# Redesigning a three-helix minibinder against the NgoFVII C-terminal B3-like domain

The target is the C-terminal B3-like DNA-binding domain-containing protein of the bacterial type II restriction endonuclease NgoFVII.

Target sequence: MFFENQSNNQQGDYQNFLEIVGSLSNLYSDSKTPYLYYRIAEKLFCRAFKADDLSRGDVSIDAKKGLIGIGLKTFLANNNKTFQKIAEFNNDRELYIGLSNKKLIEKVANLRNARIQFAKKTYQTQSSIYHCVLREESKFKIFESNMDKIAINNIQHIKINAKKNVIKFDDDINDYSFSLSKSTLSKRFDSTNPSLILDEFDINILKDPLLTLQECFTQEKIFLTDTKIKQTVYLPLYSKNMEVFEKSGLNQWNAKGRVRHANEIYIPVPIVIHNNFPNFFPSRDMPFSLKLPNGKIMKSKMCQDSSKALMSYSNKELGQWLLRDVLELPEGELLTYAKLQFLGIDSVRIDKINDLEFEINFAKVGSYETFKETYL

Starting binder, 72 residues: HVTEEEYKEFEKILKELIKYIRKKLANDPQLAEILIEILKETLKVNPERFIQGVLIVVFLVEKYVKRKKKKQ

In silico complex, binder last:
Amino acid sequence: MFFENQSNNQQGDYQNFLEIVGSLSNLYSDSKTPYLYYRIAEKLFCRAFKADDLSRGDVSIDAKKGLIGIGLKTFLANNNKTFQKIAEFNNDRELYIGLSNKKLIEKVANLRNARIQFAKKTYQTQSSIYHCVLREESKFKIFESNMDKIAINNIQHIKINAKKNVIKFDDDINDYSFSLSKSTLSKRFDSTNPSLILDEFDINILKDPLLTLQECFTQEKIFLTDTKIKQTVYLPLYSKNMEVFEKSGLNQWNAKGRVRHANEIYIPVPIVIHNNFPNFFPSRDMPFSLKLPNGKIMKSKMCQDSSKALMSYSNKELGQWLLRDVLELPEGELLTYAKLQFLGIDSVRIDKINDLEFEINFAKVGSYETFKETYL
Amino acid sequence: HVTEEEYKEFEKILKELIKYIRKKLANDPQLAEILIEILKETLKVNPERFIQGVLIVVFLVEKYVKRKKKKQ
């Protein structure tokens, strides 16, 4: 799949990074099983393979390289047939609560498949895989499998447990488990197939990492200095009542007044963002670059009274990307909160690179509320 | 074992270390973020070893800086 097609140098770098990080496992516990924190795994992967790190975008993939999306997993290789979480639906419970087990599972499968397709459209990938680092005593193993959509017409063997809090099923391709109490979907990862084990590395967990490093190198004094920190803001795609109003900036094409092109929209910017981050965005009508999740650069501006609108400099580019390309809304169809909820998003994240360069990504349900409570 | 007051002091140290790491590794932000995540996770799951993690990370950062200077 992915790992085997990477250059020998990149595979070697990845192995070296995993061996180094695994050797430091004593920082986390005394276990003989090497530790690998998933955020570290994501960064090591992207560094070794020169992949784009998408982990902050909160879609179904954590990285991409070329046209391949990658979901990254780390887990214990205990019985070789372990269920691992692949999606959460905590903010979607109203969509399936009260349905029969079959209808509930079909709804969850549709939600999952829509999110896989959304990631493909958003990041312009053609295929996606799971890249897994299996952890066992003194070893990491590399395991890969396809990131399949659920074959809804093949859903079978629906079984609820005695406590009525877990539903298991399969689609003749993969085994799945849905936790009603946690609103989480898990897939079985079966590592008994030797064609899916791509490599393995012995990990020497250092008992005293600092002493070992000192013996290899000259120890240096600690030096602390100030540095500038890049800023991030979140913009909600909804109003206070969990609604996308028919006349909101995201539906501005439908607003009464002059005739507007169907792609003429803006992302609303709450005044509280400007009040708490007064120098984050350029001044009204000053052009800046906004890198989209697919890697394309969109020339953008702040506009309207109090800089309340984030628009593409071309009146149509934002609407084409957001409404048509990634959300797949036909002309004439309003964006609704139900559509955002179905895709598992509610906001966008804006990262400031410098005064004229920014990045935009989608953010999961709840991200703006967390940002608001923490920083606003 | 680490007291609540010591943990809060470690959080302050972590904030300063993040600034230091990003500054020293400005030319390799991916490595900077890897080292930052090592410190964050160590503090979260095993704060007794946070200072050891700090010493290891600072050592690696300073070694990286010296190696880059030799290549130039």

Both the structures and the outcomes described here are computed, taken from a model's own confidence in the interface; nothing was measured.

## Methionine in place of Leu60

The first candidate changed the binder by a single substitution, methionine in place of Leu60. This residue sits on the binder's third helix and made no steady contact with the target. The predicted consequence for binding was impairment, so the starting design remained the running best. The model did not settle on a placement for the variant, which leaves no new contacts to read. Since Leu60 was not touching the target to begin with, the contacts do not explain the loss.

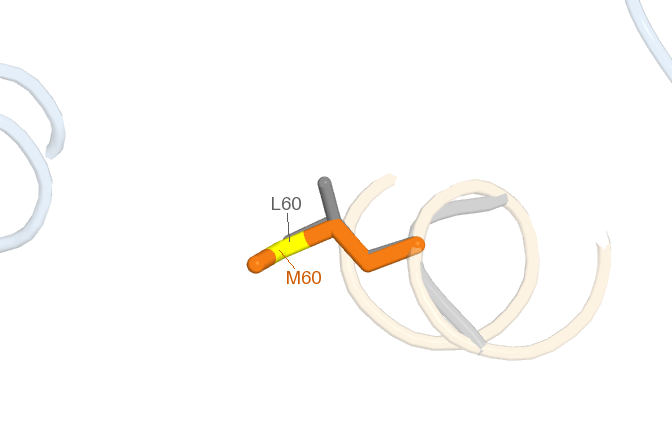
Methionine (orange) in place of Leu60 (gray), with the variant laid onto the earlier design's pose; target residues would be blue, but none is close enough to be drawn. The close-ups each come from a single predicted structure, whose polar contacts are dashed; a bond that most other predictions lack is treated as absent in the text.

## Histidine in place of Glu62

Next came histidine in place of Glu62, two residues further along the third helix. Glu62 likewise had no steady partner on the target. Against the target, the histidine variant was predicted to perform far worse than the running best, and it was not carried forward. Again the model gave no reliable placement. The substitution removes a negative charge, but with no contact before and none to inspect after, the reason stays open.

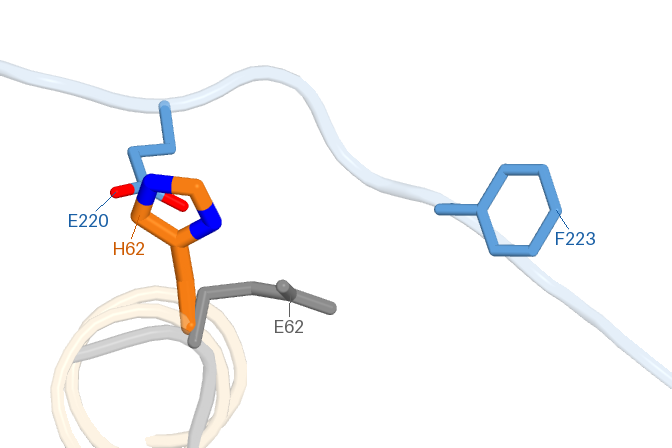
Histidine in place of Glu62, with the variant laid onto the earlier design's pose, near the target's Glu220 and Phe223.

## Aspartate in place of Glu33, methionine in place of Ile38, arginine in place of Lys70

This candidate combined three substitutions. On the second helix, Glu33 lay against the target's Lys43, and Ile38 only grazed Leu27, Tyr28 and Ile40. Lys70, near the end of the third helix, touched nothing steadily.

Carrying all three, the modelled complex appeared more stable than the running best, and it became the new one. Asp33 kept its place against Lys43, and Arg70 remained without a steady contact. Met38 now packed against the target's Leu24 and Ile40. A long, flexible, nonpolar side chain may fill that greasy patch better than isoleucine did, though the three changes were never separated.

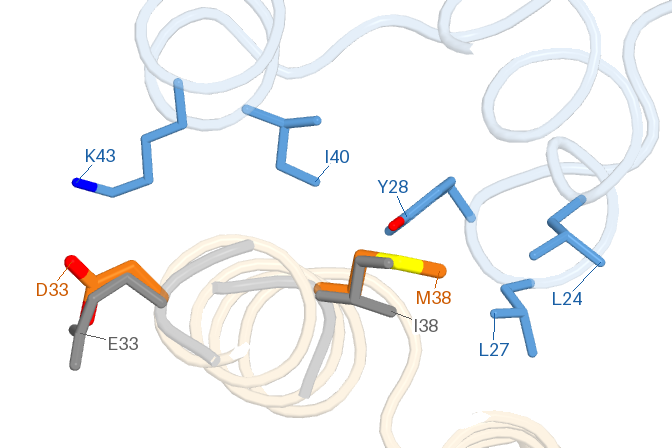
Methionine in place of Ile38 and aspartate in place of Glu33, with the target's Leu24, Leu27, Tyr28, Ile40 and Lys43.

## Lysine in place of Arg49, glutamine in place of Leu55, methionine in place of Leu60, lysine in place of Glu62

Four substitutions came together here, two of them at positions already visited. Arg49, in the loop between the second and third helices, used its side chain to hydrogen-bond to the backbone of the target's Asn26 and formed a salt bridge with Asp30. Leu55, on the third helix, packed on Leu210. Leu60 and Glu62 had no steady contacts.

Computed against the running best, the set came out positive for binding, and it was carried forward. The binder shifted in its pose. Lys49 gave up both polar contacts and lay against Leu27; Gln55 stayed on Leu210; Met60 came within slight reach of Leu24, Leu213 and Phe223; Lys62 touched nothing steadily. Asn46 gained packing on Leu27, while Glu37 lost its contact with Lys43. The new pose may repay what Arg49 gave up, but no single substitution can be credited.

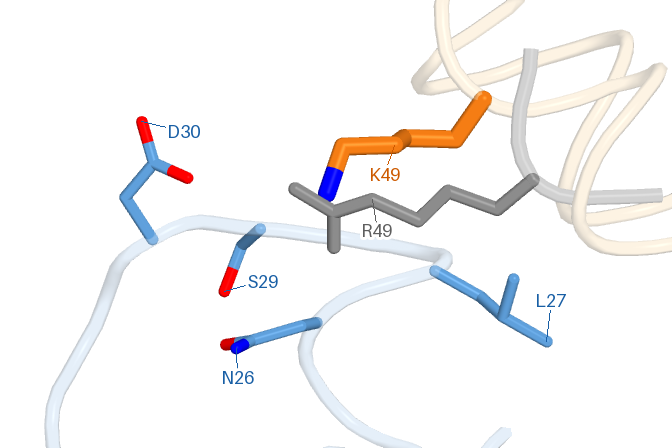
Lysine in place of Arg49, with the target's Asn26, Leu27, Ser29 and Asp30.

## Glutamate in place of Gln52

A single substitution followed: glutamate in place of Gln52, at the start of the third helix, where the glutamine packed on the target's Leu27.

With glutamate there, binding was presumably enhanced, and the variant became the running best. Glu52 still packed on Leu27, but its negative charge now sat close to the target's Asp208, which should if anything be unfavorable. Elsewhere, Met60 began to pack on Phe223, and the binder's Arg22 was no longer close to the target's Arg56. Relief of that repulsion between like charges may have helped, but the contacts at position 52 itself do not account for the gain.

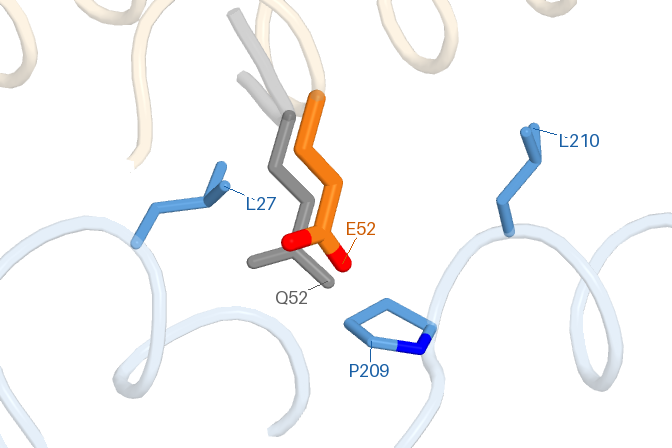
Glutamate in place of Gln52, with the target's Leu27, Pro209 and Leu210.

## Arginine in place of Lys8, glutamate in place of Asp33, arginine in place of Lys66

This candidate restored glutamate at position 33 and exchanged two lysines for arginines. Asp33 packed on the target's Lys43; Lys8, on the first helix, and Lys66, on the third, had no steady contacts.

The expected effect on binding was impairment, so the running best kept Asp33 and both lysines. Glu33 still packed on Lys43, and neither arginine found a partner. The visible differences lay elsewhere: Thr42 lost its packing on Tyr28, and Ile56 lost Leu213. All three substitutions preserve charge, so the weaker nonpolar packing is the likelier cause, though only tentatively.

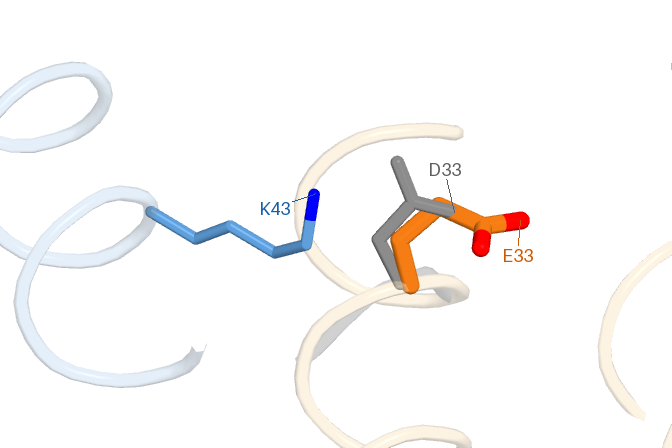
Glutamate in place of Asp33, with the old binder laid onto the new pose, beside the target's Lys43.

## Isoleucine in place of Thr42, arginine in place of Lys44, valine in place of Ile56

Thr42, on the second helix, packed on the target's Leu27 and Tyr28. Lys44 had no steady contact. Ile56, on the third helix, was well buried among Leu24, Leu27, Pro209, Leu210 and Leu213. All three were changed at once.

Against the target, the triple variant was predicted to perform better than the running best, and it took over that role. Ile42 held the same two neighbors, and Arg44 just reached Tyr35. The smaller Val56 kept Leu24, Leu27 and Leu210 but lost Pro209 and Leu213. Tyr64 gained packing on Phe223, while Glu37 lost Ile40 and Asn46 lost Leu27. A more nonpolar side chain at position 42 suits its greasy surroundings and may have contributed, but its share is not isolated.

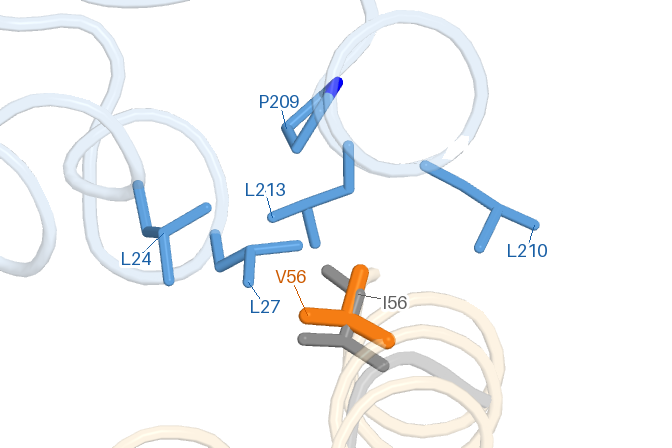
Valine in place of Ile56, with the target's Leu24, Leu27, Pro209, Leu210 and Leu213.

## Glutamine in place of Phe59

Phe59, on the third helix, packed on the target's Leu210, Leu213 and Gln214. Here it alone was replaced, by glutamine.

Carrying this substitution, the modelled complex appeared about as stable as the running best, which was left unchanged. Gln59 packed on Phe217 instead of the three former neighbors. Nearby, the binder's Arg67 exchanged its packing on Glu220 for a hydrogen bond to that residue's backbone. These new contacts may offset the lost nonpolar ones, making an aromatic ring dispensable here.

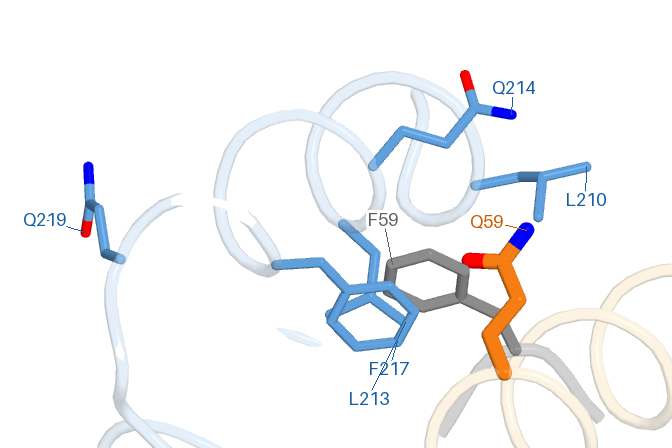
Glutamine in place of Phe59, with the target's Leu210, Leu213, Gln214, Phe217 and Gln219.

## Glutamine in place of Leu31

Leu31, near the start of the second helix, packed on the target's Phe223. The only change was glutamine in its place.

Computed against the running best, the outcome was strongly negative for binding, and Leu31 was retained. Gln31 formed a hydrogen bond with Arg47, but Gln30 lost its own bond to that arginine. Tyr64 came away from Phe223 and Arg67 lost its salt bridge with Glu220; Lys63 gained packing on Phe217. The likely reason is that a polar side chain cannot replace leucine's nonpolar contact with Phe223.

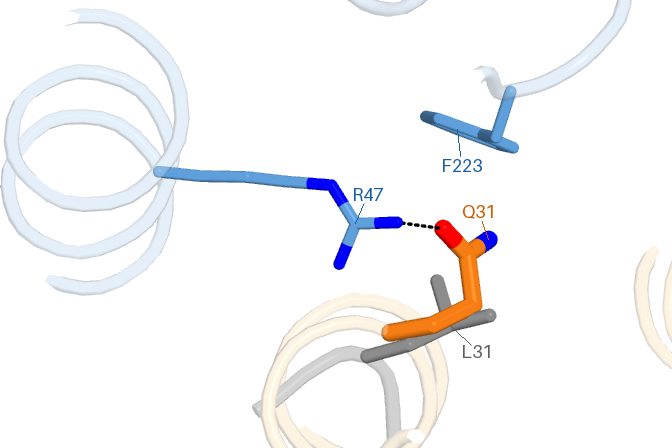
Glutamine in place of Leu31, with the target's Arg47 and Phe223.

## Glutamine in place of Met38, aspartate in place of Glu41, glutamine in place of Arg67

Met38 packed on the target's Ile40. Glu41, also on the second helix, packed on Tyr28, Tyr35 and Tyr37 and hydrogen-bonded to Tyr35. Arg67, on the third helix, packed on Glu220 and formed a salt bridge with it.

With the three substitutions applied, binding was presumably much reduced, and none was kept. The pose shifted. Gln38 stayed on Ile40, and Asp41 reproduced every contact of Glu41. Gln67 only brushed Phe217, Glu220 and Ile222. Glu37, Arg44 and Phe59 each gained a contact, while Tyr64 lost Phe223. Loss of the charge pairing with Glu220 is a plausible contributor, but the set does not isolate it.

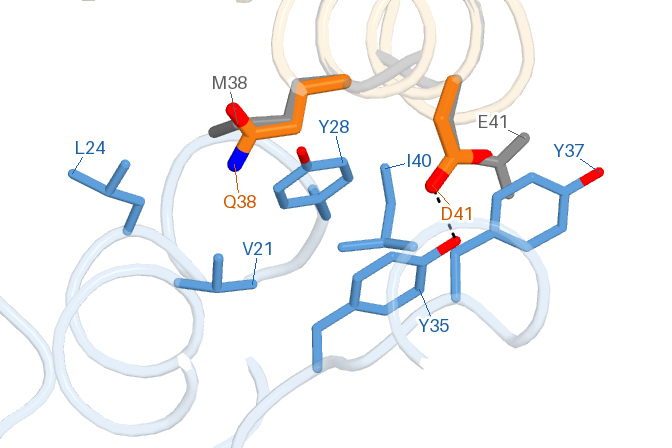
Aspartate in place of Glu41 and glutamine in place of Met38, with the old binder laid onto the new pose and the target's Val21, Leu24, Tyr28, Tyr35, Tyr37 and Ile40.

## Alanine in place of Leu31, serine in place of Asn46, asparagine in place of Gln55, leucine in place of Lys63

Leu31 packed on Phe223, and Gln55 on Leu210. Asn46, in the loop after the second helix, packed on Tyr28 while its side chain hydrogen-bonded to the backbone of Leu27. Lys63 lightly touched Gln219.

The predicted result for binding was impairment, and the running best stood. Ala31 barely reached Arg47, and Asn55 barely reached Leu210. Ser46 preserved both of asparagine's contacts, and Leu63 packed on Phe217. Lys49 gained a salt bridge with Asp30, but Tyr64 lost Phe223 and Arg67 its packing on Glu220. Alanine is probably too small to hold Phe223 as leucine did, though four changes were made together.

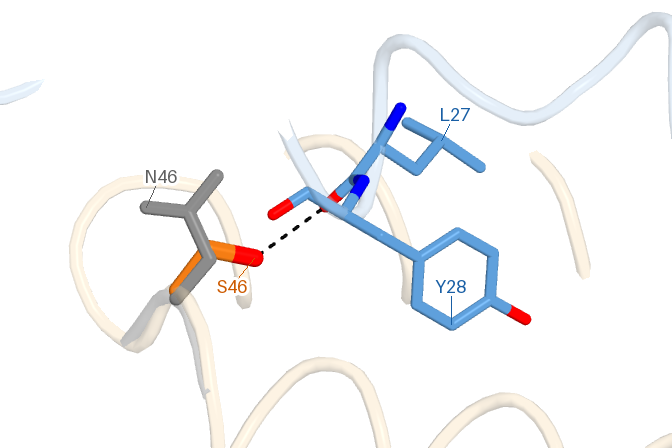
Serine in place of Asn46, with the old binder laid onto the new pose and the target's Leu27 and Tyr28.

## Glutamate in place of Asp28, glycine in place of Gln30, aspartate in place of Glu41

Asp28, just before the second helix, formed a salt bridge with the target's Arg47. Gln30 packed on the same arginine and hydrogen-bonded to it. Glu41 held its cluster of three tyrosines.

Against the target, this variant was predicted to perform far worse than the running best and was set aside. Glu28 and Gly30 now barely touched Arg47, while Asp41 again matched Glu41's contacts. Val56 lost Leu210 and Tyr64 lost Phe223, against small gains by Arg44 and Phe59. The weakened hold on Arg47 is the likeliest reason: glycine has no side chain with which to grip it.

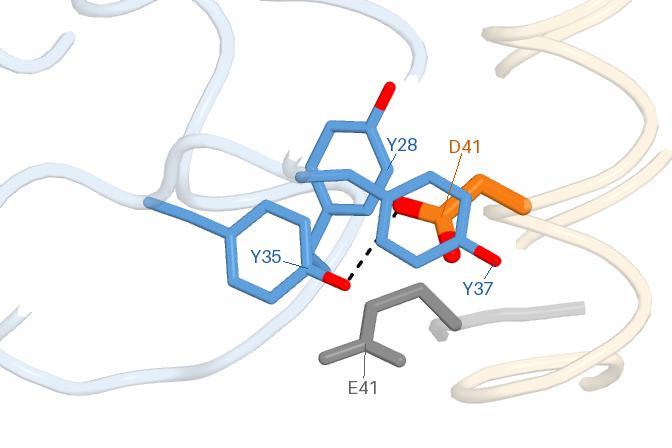
Aspartate in place of Glu41, with the target's Tyr28, Tyr35 and Tyr37.

## Leucine in place of Ile34, arginine in place of Glu37, leucine in place of Arg44, isoleucine in place of Glu52

Ile34 packed on the target's Lys43 and Leu44, Glu37 on Arg39, and Glu52 on Leu27 near Asp208. Arg44 barely touched Tyr35.

Carrying these four substitutions, the modelled complex appeared far less stable than the running best, which stayed as it was. No trustworthy placement emerged, so the new contacts are unknown. Arginine at position 37 would bring positive charge toward the target's Arg39, and that repulsion may be part of the problem.

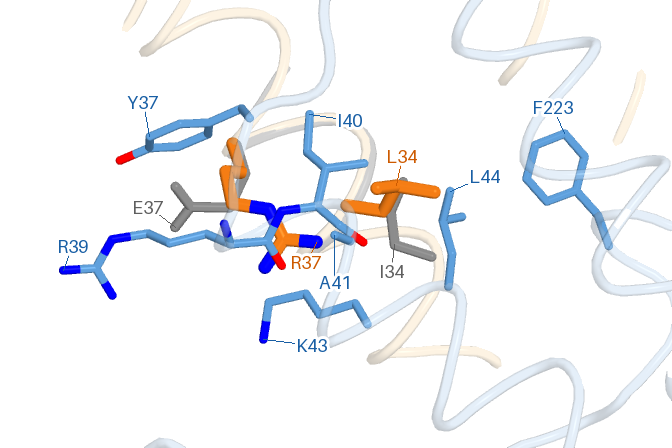
Leucine in place of Ile34 and arginine in place of Glu37, with the variant laid onto the earlier design's pose and the target's Tyr37, Arg39, Ile40, Ala41, Lys43, Leu44 and Phe223.

## Lysine in place of Arg22, valine in place of Ile42, leucine in place of Asn46

Arg22, on the first helix, had no steady contact. Ile42 packed on the target's Leu27 and Tyr28; Asn46 packed on Tyr28 and hydrogen-bonded to the backbone of Leu27.

Computed against the running best, the outcome was strongly negative for binding, and nothing was carried forward. The model again found no dependable placement. Leucine's side chain cannot form the hydrogen bond that asparagine made, which may explain part of the loss.

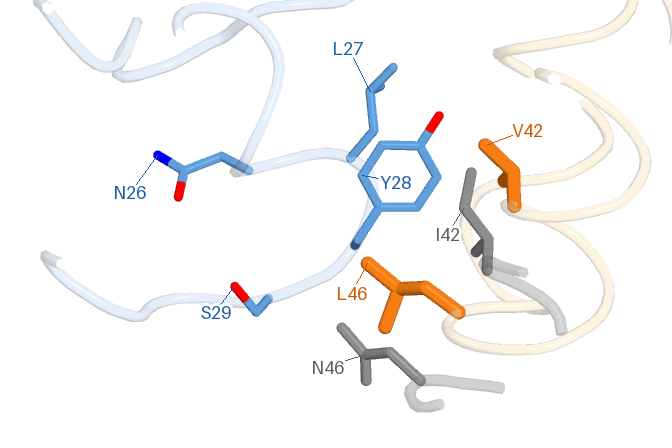
Leucine in place of Asn46 and valine in place of Ile42, with the target's Asn26, Leu27, Tyr28 and Ser29.

## The overall best design

The best design overall was the one carrying isoleucine at 42, arginine at 44 and valine at 56, on top of the substitutions accepted earlier. It was predicted to be far better than the starting binder, with a confidently modelled interface.

Final binder sequence: HVTEEEYKEFEKILKELIKYIRKKLANDPQLADILIEMLKEILRVNPEKFIEGVQVVVFMVKKYVKRKKRKQ

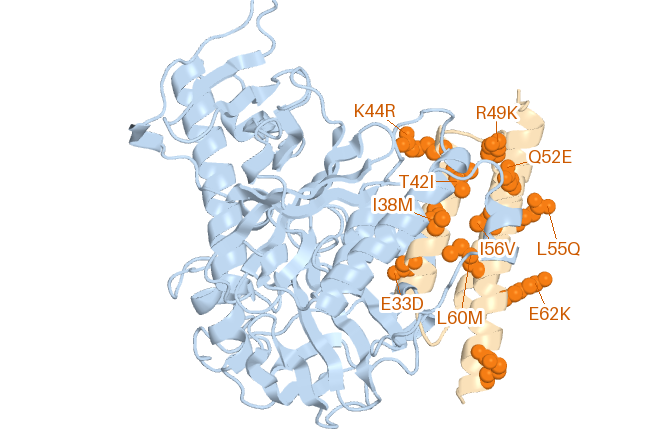
The whole final complex, with the target in pale blue, the binder in pale orange, and the side chains that differ from the start as orange spheres.

## What this target wants from a binder

The predictions favor a second helix with distinct jobs along its length. At its start, Asp28 and Gln30 engage the target's Arg47; the set that weakened both contacts fared far worse. Position 31 wants a sizeable nonpolar side chain against Phe223. Glutamine alone there was strongly unfavorable, and alanine appeared in a losing set.

Further along, acidic side chains suit the basic stretch around Arg39 and Lys43, and positive charge at position 37 is best avoided. Nonpolar residues at 38 and 42 match the surface formed by Leu24, Leu27, Tyr28 and Ile40. Glu41 is worth keeping among the tyrosines: aspartate made the same contacts, but both sets containing it lost badly, without showing whether it was to blame. At position 46, a small polar side chain that can hydrogen-bond to the backbone of Leu27 looks preferable to leucine.

On the third helix, Val56 packs well against Leu24, Leu27 and Leu210, and Arg67 pairs with Glu220. Position 59 is more forgiving, accepting phenylalanine or glutamine about equally. Glutamate at 52 was favored on its own, despite lying near Asp208, so apparent charge logic should not overrule the prediction there.

Finally, a position without target contacts is not necessarily free to change. Methionine at 60 was unfavorable alone in the starting design yet part of a favorable set later, and histidine at 62 was strongly unfavorable where lysine was accepted within that same set. Such positions are best judged in the context of the whole design.